# Side-chain replacements in a nanobody designed against a PAAR domain-containing protein

The surface covered by this nanobody (VHH) is a patch of short strands and loops on a PAAR domain-containing protein from Burkholderia contaminans. It mixes nonpolar side chains and exposed backbone with a few polar and acidic groups. Structures and outcomes alike were computed, with effects on binding inferred from scoring of modelled complexes and not from measurement.

Target sequence: MQDIVCEGDMTDHGGVVMQGFANSDLNGRKIAGLGHLVSCPKCKGVFPIAEGSPSYDIDGVPVALHNMKTSCGASLIAGGSHGSVG

Starting nanobody sequence: EVQLVESGGGLVQPGGSLRLSCAASGRTSGVVTAGWYRQAPGKGRELVAGITVRDDSTGYADSVKGRFTISRDNAKNTLYLQMNSLRPEDTAVYYCAFFSAVRGSGSYELEDYWGQGTLVTVSS

A model of the two together, with the target as the first chain:
Amino acid sequence: MQDIVCEGDMTDHGGVVMQGFANSDLNGRKIAGLGHLVSCPKCKGVFPIAEGSPSYDIDGVPVALHNMKTSCGASLIAGGSHGSVG
Amino acid sequence: EVQLVESGGGLVQPGGSLRLSCAASGRTSGVVTAGWYRQAPGKGRELVAGITVRDDSTGYADSVKGRFTISRDNAKNTLYLQMNSLRPEDTAVYYCAFFSAVRGSGSYELEDYWGQGTLVTVSS
């Protein structure tokens, strides 16, 4: 599974990706990458995306993919907030 | 390796302002994001504000939105935090942090670099 995570996508901690690349959209949603910020109600704070794709980057910043982790240990869920297929 | 030095902390009255600076030196080419964190006595270190290096996109903790502004000067490798309308609960040691992308076993990961911290005390 290689689904790209975007701003607005959720985590398995109930968090929300707050940030994405300013000029790189996927269907009108900013693509998220390593270091972008994610809110987390379970861990009560804001935490960066701590993993990124080994193969795909935007301007040298690895893109965040489904199931990658934030620094608080939450798993990113690609497409969940955008009405994904499935 | 990235070396970070904070400055600008001090004692200020409630409602006052301070501007923190973080000078970065060394190999900054791999840095993907930077931010300000703080640690109050008896508390854990928490993110205050973050900024992405490539496009200057910002994010803030709810407790500081509208009062604090993160910015950077690319030419000087300097990160700033403008703190306005300061409150006693903002009292903490403030740390700047830079995060580089490094290749892990199956993905890129963050490698973090931290300054020594600068104390901000907000007290009447």
């Amino acid at each position: 599974m290689q689904d790209i995570v975007c701003e607005g996508d959720m985590t398995d901690h109930g968090g929300v990706v707050m940030q994405g690349f300013a000029n790189s959209d996927l269907n009108g949603r900013k693509i998220a990458g390593l270091g972008h910020l994610v809110s987390c109600p379970k861990c009560k704070g804001v935490f960066p995306i701590a993993e990124g794709s080994p193969s795909y980057d935007i301007d040298g910043v690895p893109v965040a993919l489904h199931n990658m982790k934030t620094s608080c240990g939450a798993s990113l869920i690609a497409g969940g907030s955008h009405g994904s297929v499935g | 390796e990235v070396q970070l030095v904070e400055s600008g902390g001090g004692l200020v009255q409630p409602g006052g302002s301070l501007r923190l600076s973080c000078a970065a030196s060394g190999r900054t080419s791999g840095v993907v994001t930077a931010g300000w964190y703080r640690q109050a006595p008896g508390k854990g270190r928490e993110l205050v504000a973050g900024i992405t290096v490539r496009d200057d996109s910002t994010g803030y903790a709810d407790s500081v939105k509208g009062r604090f502004t993160i910015s950077r000067d690319n030419a000087k490798n300097t990160l700033y935090l403008q703190m306005n309308s300061l409150r006693p609960e903002d009292t903490a040691v403030y740390y700047c942090a830079f995060f580089s992308a490094v290749r892990g076993s199956g993905s890129y990961e963050l490698e973090d670099y931290w300054g020594q911290g600068t104390l901000v005390t907000v007290s009447s």

Residues are numbered sequentially along each chain, not by an antibody scheme. In the starting model, CDR1 lay against target G35 and V61, and CDR2 against Q19, A22, H36 and D59. CDR3 covered target L34, G35, P48, A50, E51, G52, P54 and P62, while framework L47 rested on target L37 and V46. Every replacement was made in the nanobody, and each mutant was built from and compared with the running best, initially the starting design.

## L110->M

The CDR3 replacement L110->M came out far behind in the prediction. Leucine had rested against target L34, G35, P48 and A50, whereas the mutant could not be placed reliably on the target. Methionine is also nonpolar but longer and more flexible, which suggests that this patch depends on shape as well as hydrophobicity.

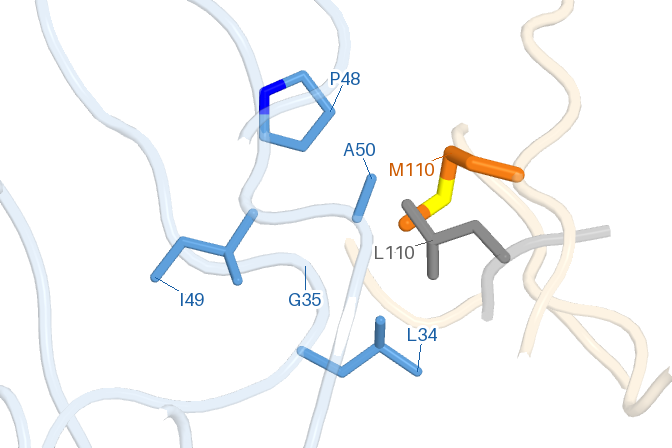
L110->M beside target L34, G35, P48 and A50, with the old side chain in gray, the new one in orange and target residues in blue. Here and below, any dashes link polar atoms that lie close in one sampled model; the text follows the consensus of the predictions, so the two can differ.

## T52->V

T52->V, in CDR2, was expected to reduce affinity sharply. Threonine had lain against target H36, and with valine no dependable complex emerged. The two side chains are nearly the same shape, so a methyl group in place of the hydroxyl may have been unfavorable beside the polar histidine.

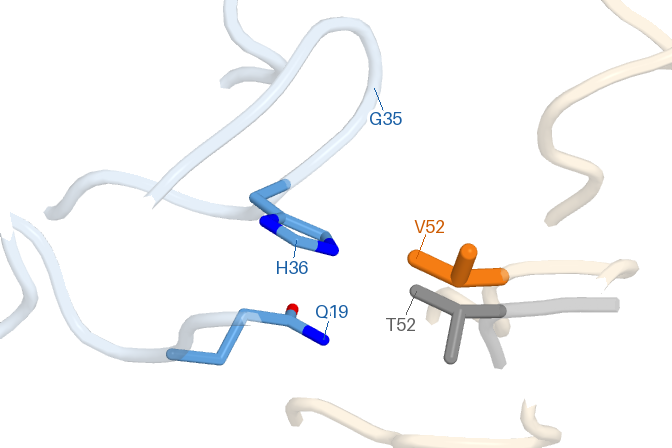
T52->V with target Q19, G35 and H36.

## L110->Y

The mutant carrying L110->Y in CDR3 was greatly inferior by the score. Its binding mode was uncertain, leaving no contacts to compare with those of leucine. A rigid phenol ring was plausibly too bulky for the space among target L34, G35, P48 and A50.

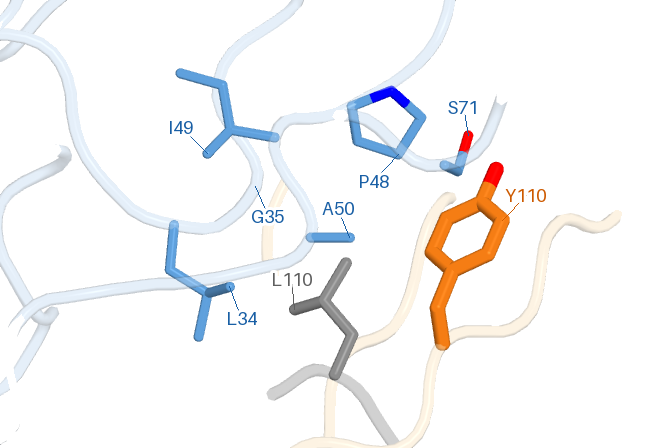
L110->Y with target L34, G35, P48 and A50.

## Y108->R

With Y108->R in CDR3, the design fell well behind in the prediction. Arginine kept the main-chain hydrogen bond to target G52 and the contacts with P54 and P62. It also leaned on G52, and nanobody S57 gained a hydrogen bond to target Q19. These contacts did not explain the decline, although a flat aromatic ring may suit proline surfaces better than a flexible, charged chain.

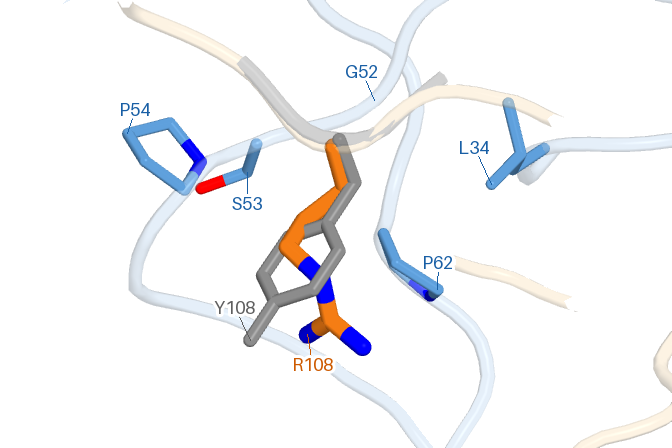
Y108->R with target G52, P54 and P62.

## S57->T

S57->T, in CDR2, was expected to reduce affinity. The backbone hydrogen bond to target Q19 gave way to simple packing. Nanobody V32 also lost contact with target V61, and nanobody D55 no longer packed against target A22. Branching close to the main chain may have shifted the loop.

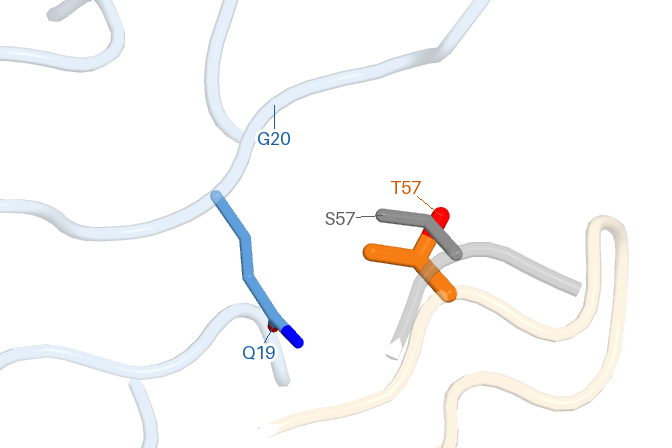
S57->T with target Q19 and G20.

## R54->Y and S57->I

Together, the CDR2 replacements R54->Y and S57->I were far inferior by the score. R54 had lain against target D59 and hydrogen-bonded to its backbone, while S57 had bonded to target Q19. The mutant had no well-defined position on the target. Losing a positive charge near D59 and adding a branched side chain near Q19 could each have contributed.

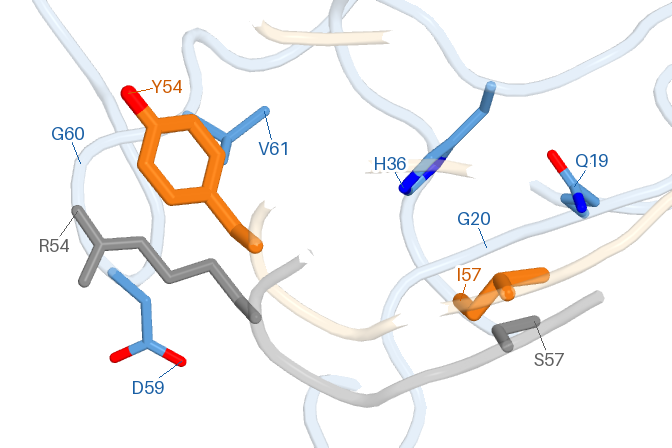
R54->Y and S57->I with target Q19, G20, D59 and V61.

## T33->F

A large reduction in affinity was expected from T33->F in CDR1. Threonine had touched target G35, and phenylalanine reached L37 and P48 as well. However, nanobody V32 moved from target V61 to L34, D55 lost its packing against target A22, and nanobody E109 approached the like-charged target E51. The ring appeared to gain local contact at the cost of the overall fit.

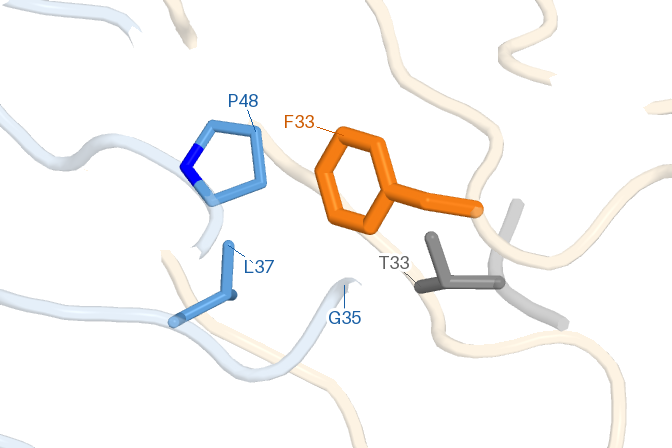
T33->F with target G35, L37 and P48.

## F99->L

F99->L, in CDR3, came out ahead in the prediction. Phenylalanine had made no consistent contact, whereas leucine settled against target P48, and nanobody T33 gained a hydrogen bond to the backbone of target G35. The smaller aliphatic side chain may have let the two surfaces sit closer. This mutant became the running best.

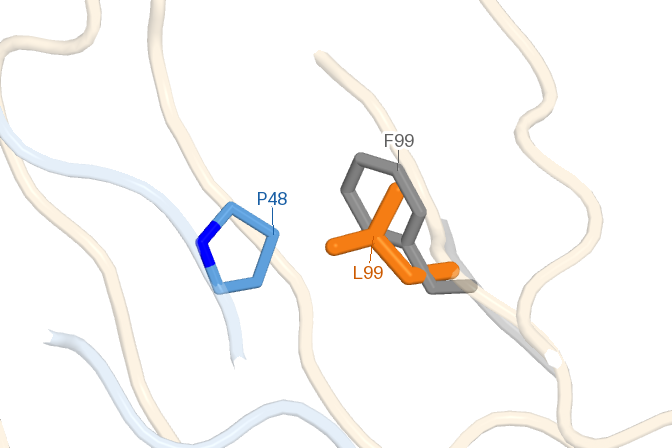
F99->L with target P48.

## R54->Y and E109->G

Combining R54->Y in CDR2 with E109->G in CDR3 was expected to reduce affinity considerably. Arginine had contacted target D59 and V61 and bonded to the D59 backbone. Tyrosine lay against target F21 and D59 and made its own hydrogen bond to D59. Position 109 only grazed target L34 and A50, before and after. The cost may have come from the lost positive charge, a more flexible CDR3, or both.

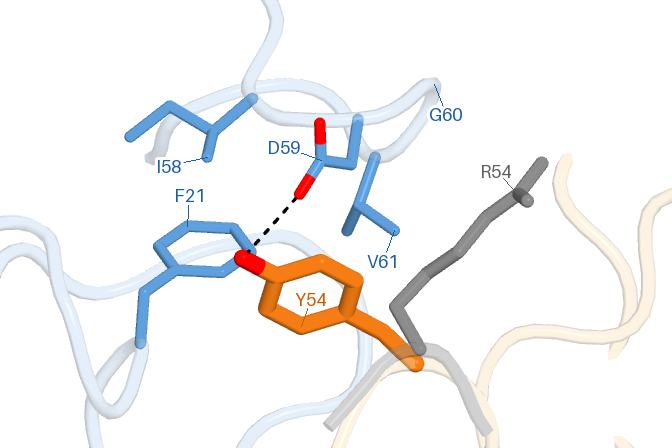
R54->Y with target F21, D59 and V61.

## T33->D and T58->S

The mutant with T33->D in CDR1 and T58->S in CDR2 finished far behind in the prediction. T33 had packed against target G35 and bonded to its backbone, while T58 had only brushed target Q19. No trustworthy arrangement was found for the mutant. A carboxylate in the largely nonpolar surroundings of G35 seemed the likelier cause, but the replacements were not separated.

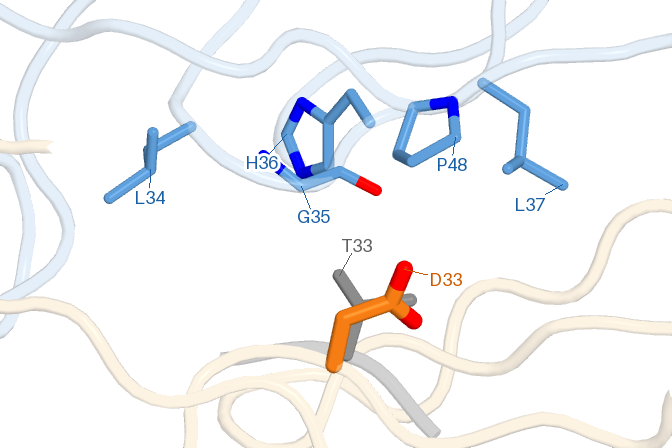
T33->D with target L34, G35, L37 and P48.

## Y108->N

By the score, Y108->N in CDR3 was markedly inferior. The main-chain hydrogen bond to target G52 and the packing against P54 and P62 disappeared, leaving asparagine against target L34. Neighboring nanobody S107 also lost its hydrogen bond to target E51. Taken with the arginine mutant, this suggested that the tyrosine ring helps seat CDR3 on the prolines.

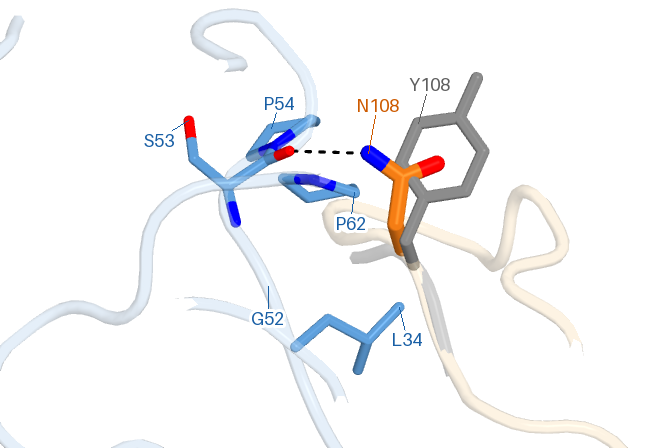
Y108->N with target L34, G52, P54 and P62.

## S107->Y and D112->V

The CDR3 pair S107->Y and D112->V was expected to enhance affinity. Serine had hydrogen-bonded to target E51, whereas tyrosine spread across E51 and M68. Nanobody S57 also gained a hydrogen bond to target Q19. Position 112 had no persistent target contact in either form. Broader coverage or the removal of a negative charge could have helped, so neither replacement could be credited alone. Both entered the running best.

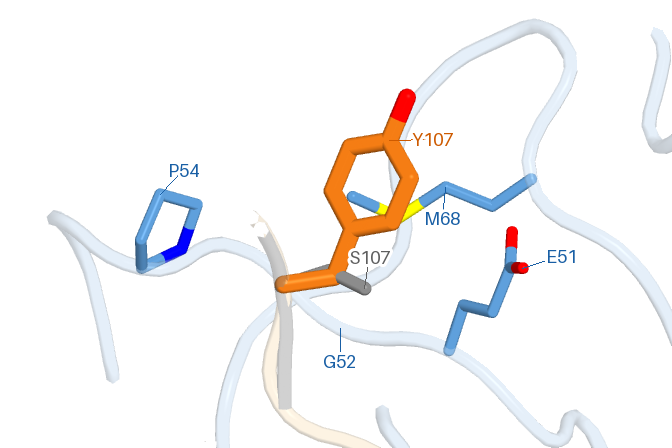
S107->Y with target E51, G52, P54 and M68.

## T52->G

T52->G, in CDR2, came out about level in the prediction and was not retained. The contact with target H36 was lost and glycine scarcely reached Q19, while nanobody V32 gained contact with target L34. Packing against H36 thus appeared dispensable, and the earlier valine result more likely reflected an ill-suited side chain than a missing hydroxyl.

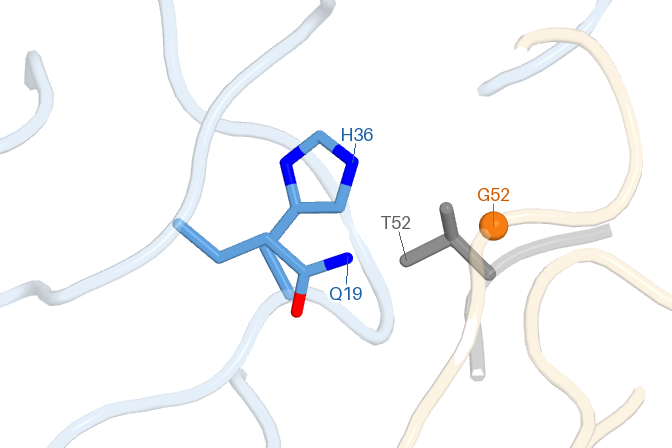
T52->G with target Q19 and H36.

## T52->N and Y107->F

Pairing T52->N in CDR2 with Y107->F in CDR3 gave a mutant that was inferior by the score. Asparagine formed a hydrogen bond to target H36, where threonine had simply packed. Phenylalanine stayed against target E51 but no longer reached M68. The new bond did not bring a net gain, and the loss could not be assigned to either position.

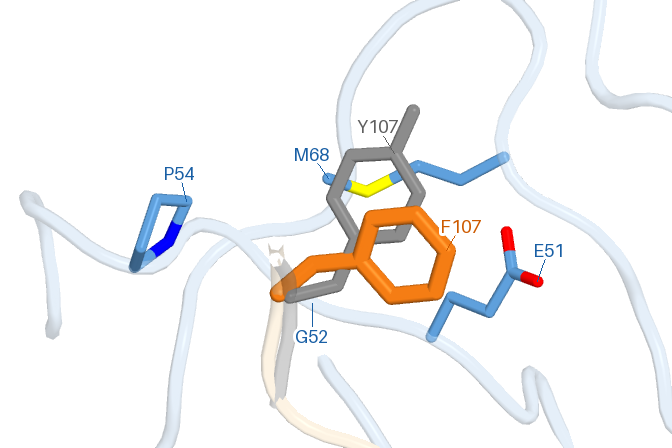
Y107->F with target E51, G52, P54 and M68.

## Y107->P

Little change in affinity was expected from Y107->P in CDR3. Proline remained against target E51 and gave up M68. Nanobody V32 gained contact with target L34, while nanobody E109 drew near the similarly charged target E51. The M68 contact therefore seemed inessential, perhaps because a stiffer loop compensated. The running best kept tyrosine.

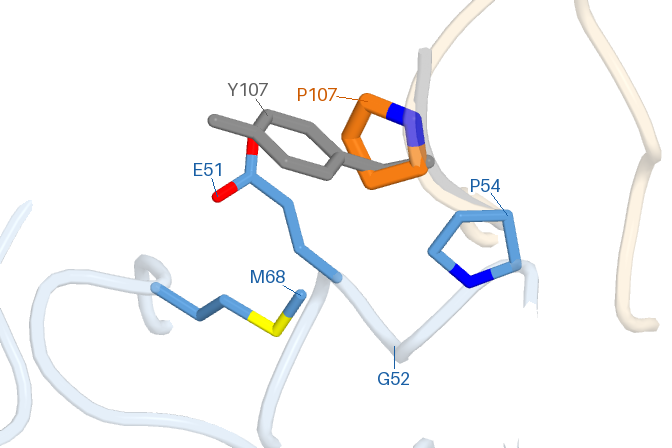
Y107->P with target E51, G52, P54 and M68.

## S57->D

The CDR2 replacement S57->D proved superior by the score and was carried into the running best. Serine had hydrogen-bonded to target Q19, and aspartate both packed against Q19 and bonded to it through its own backbone. Nanobody R54 also gained a hydrogen bond to the backbone of target A22. A short polar side chain without a beta branch may favor a loop shape that fits this edge of the site.

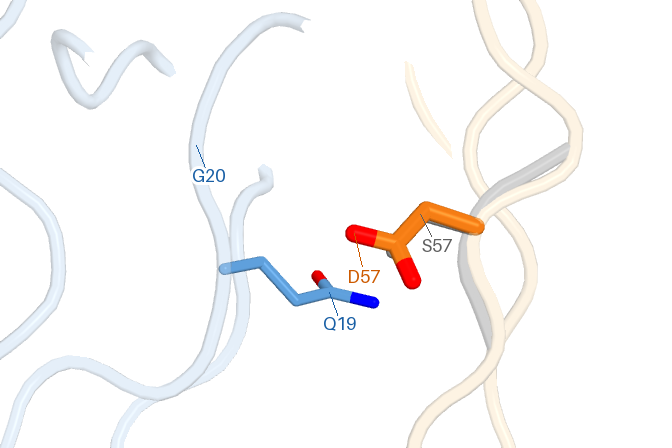
S57->D with target Q19 and G20.

## R103->W

With R103->W in CDR3, the score was essentially unchanged. Arginine had made only glancing contact with target P54, whereas tryptophan lay against it, and nanobody L110 regained contact with target G35. The added nonpolar contact brought no clear predicted benefit, and arginine was kept.

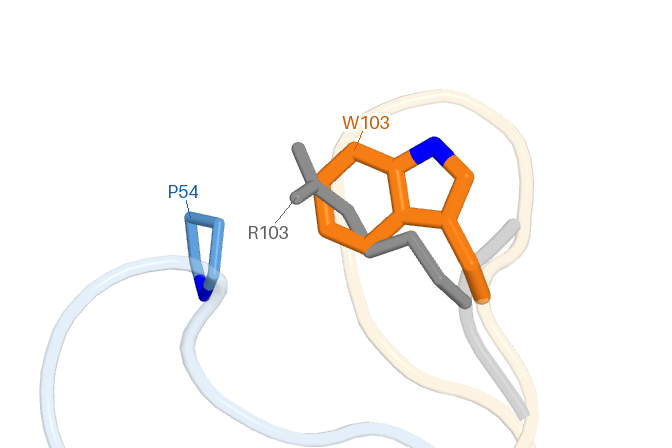
R103->W with target P54.

## A101->L and L110->Y

Introducing A101->L and L110->Y into CDR3 put the design far behind in the prediction. A101 had lightly touched target L34 and P62. L110 had packed against target L34, P48 and A50 and shared a main-chain hydrogen bond with A50. The mutant could not be positioned with confidence. L110->Y alone had behaved likewise in the starting design, so it may suffice as the explanation, leaving the effect of A101->L unknown.

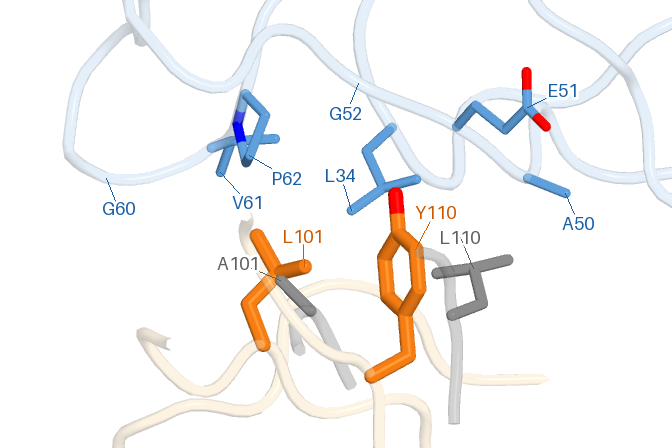
A101->L and L110->Y, overlaid on the earlier design's pose, with target L34, A50, G52 and P62.

## The resulting design

The best design overall carried S57->D, F99->L, S107->Y and D112->V. It came out far ahead of the starting design in the prediction, and its interface was modelled with confidence.

Final nanobody sequence: EVQLVESGGGLVQPGGSLRLSCAASGRTSGVVTAGWYRQAPGKGRELVAGITVRDDDTGYADSVKGRFTISRDNAKNTLYLQMNSLRPEDTAVYYCAFLSAVRGSGYYELEVYWGQGTLVTVSS

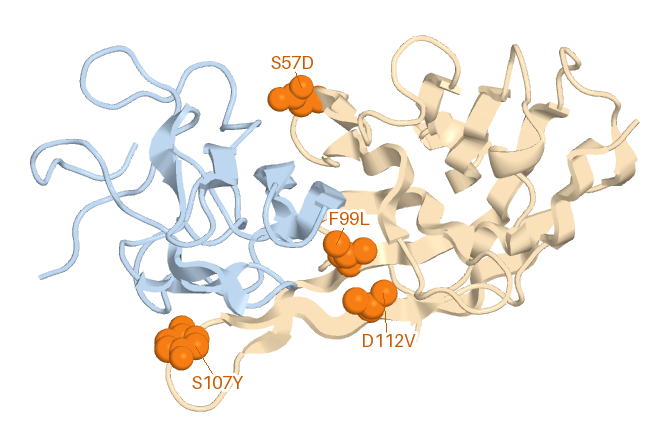
The final complex, with the target in pale blue, the nanobody in pale orange and side chains that differ from the start as orange spheres.

## What the predictions favor at this site

The predictions favored closely fitted side chains on the central nonpolar patch. These were nanobody L110 against target L34, P48 and A50, L99 against P48, and a small T33 bonded to the G35 backbone. Nanobody Y108 supplied an aromatic ring over target P54 and P62, and main-chain bonds from positions 108 and 110 to target G52 and A50 held CDR3 in place. Nanobody V32 and L47 added contacts with target L34 and V61 and with L37 and V46, respectively, but were not varied.

At the CDR2 edge, the models favored polar side chains. Nanobody D57 engaged target Q19, and D55 bonded to the A22 backbone. In the final model, nanobody R54 also bonded to that backbone, packed against target F21 and formed a salt bridge with D59, although it was only ever replaced alongside another residue. There was more latitude at nanobody positions 103 and 107, which accepted tryptophan and proline, respectively, and position 52 tolerated glycine but not valine.

The predictions argued against longer or bulkier residues at nanobody position 110, a large ring at 33, arginine or asparagine at 108, and beta-branching at 57. Extra contacts alone were a poor guide, and the favored designs added them while preserving the fit of the neighboring loops.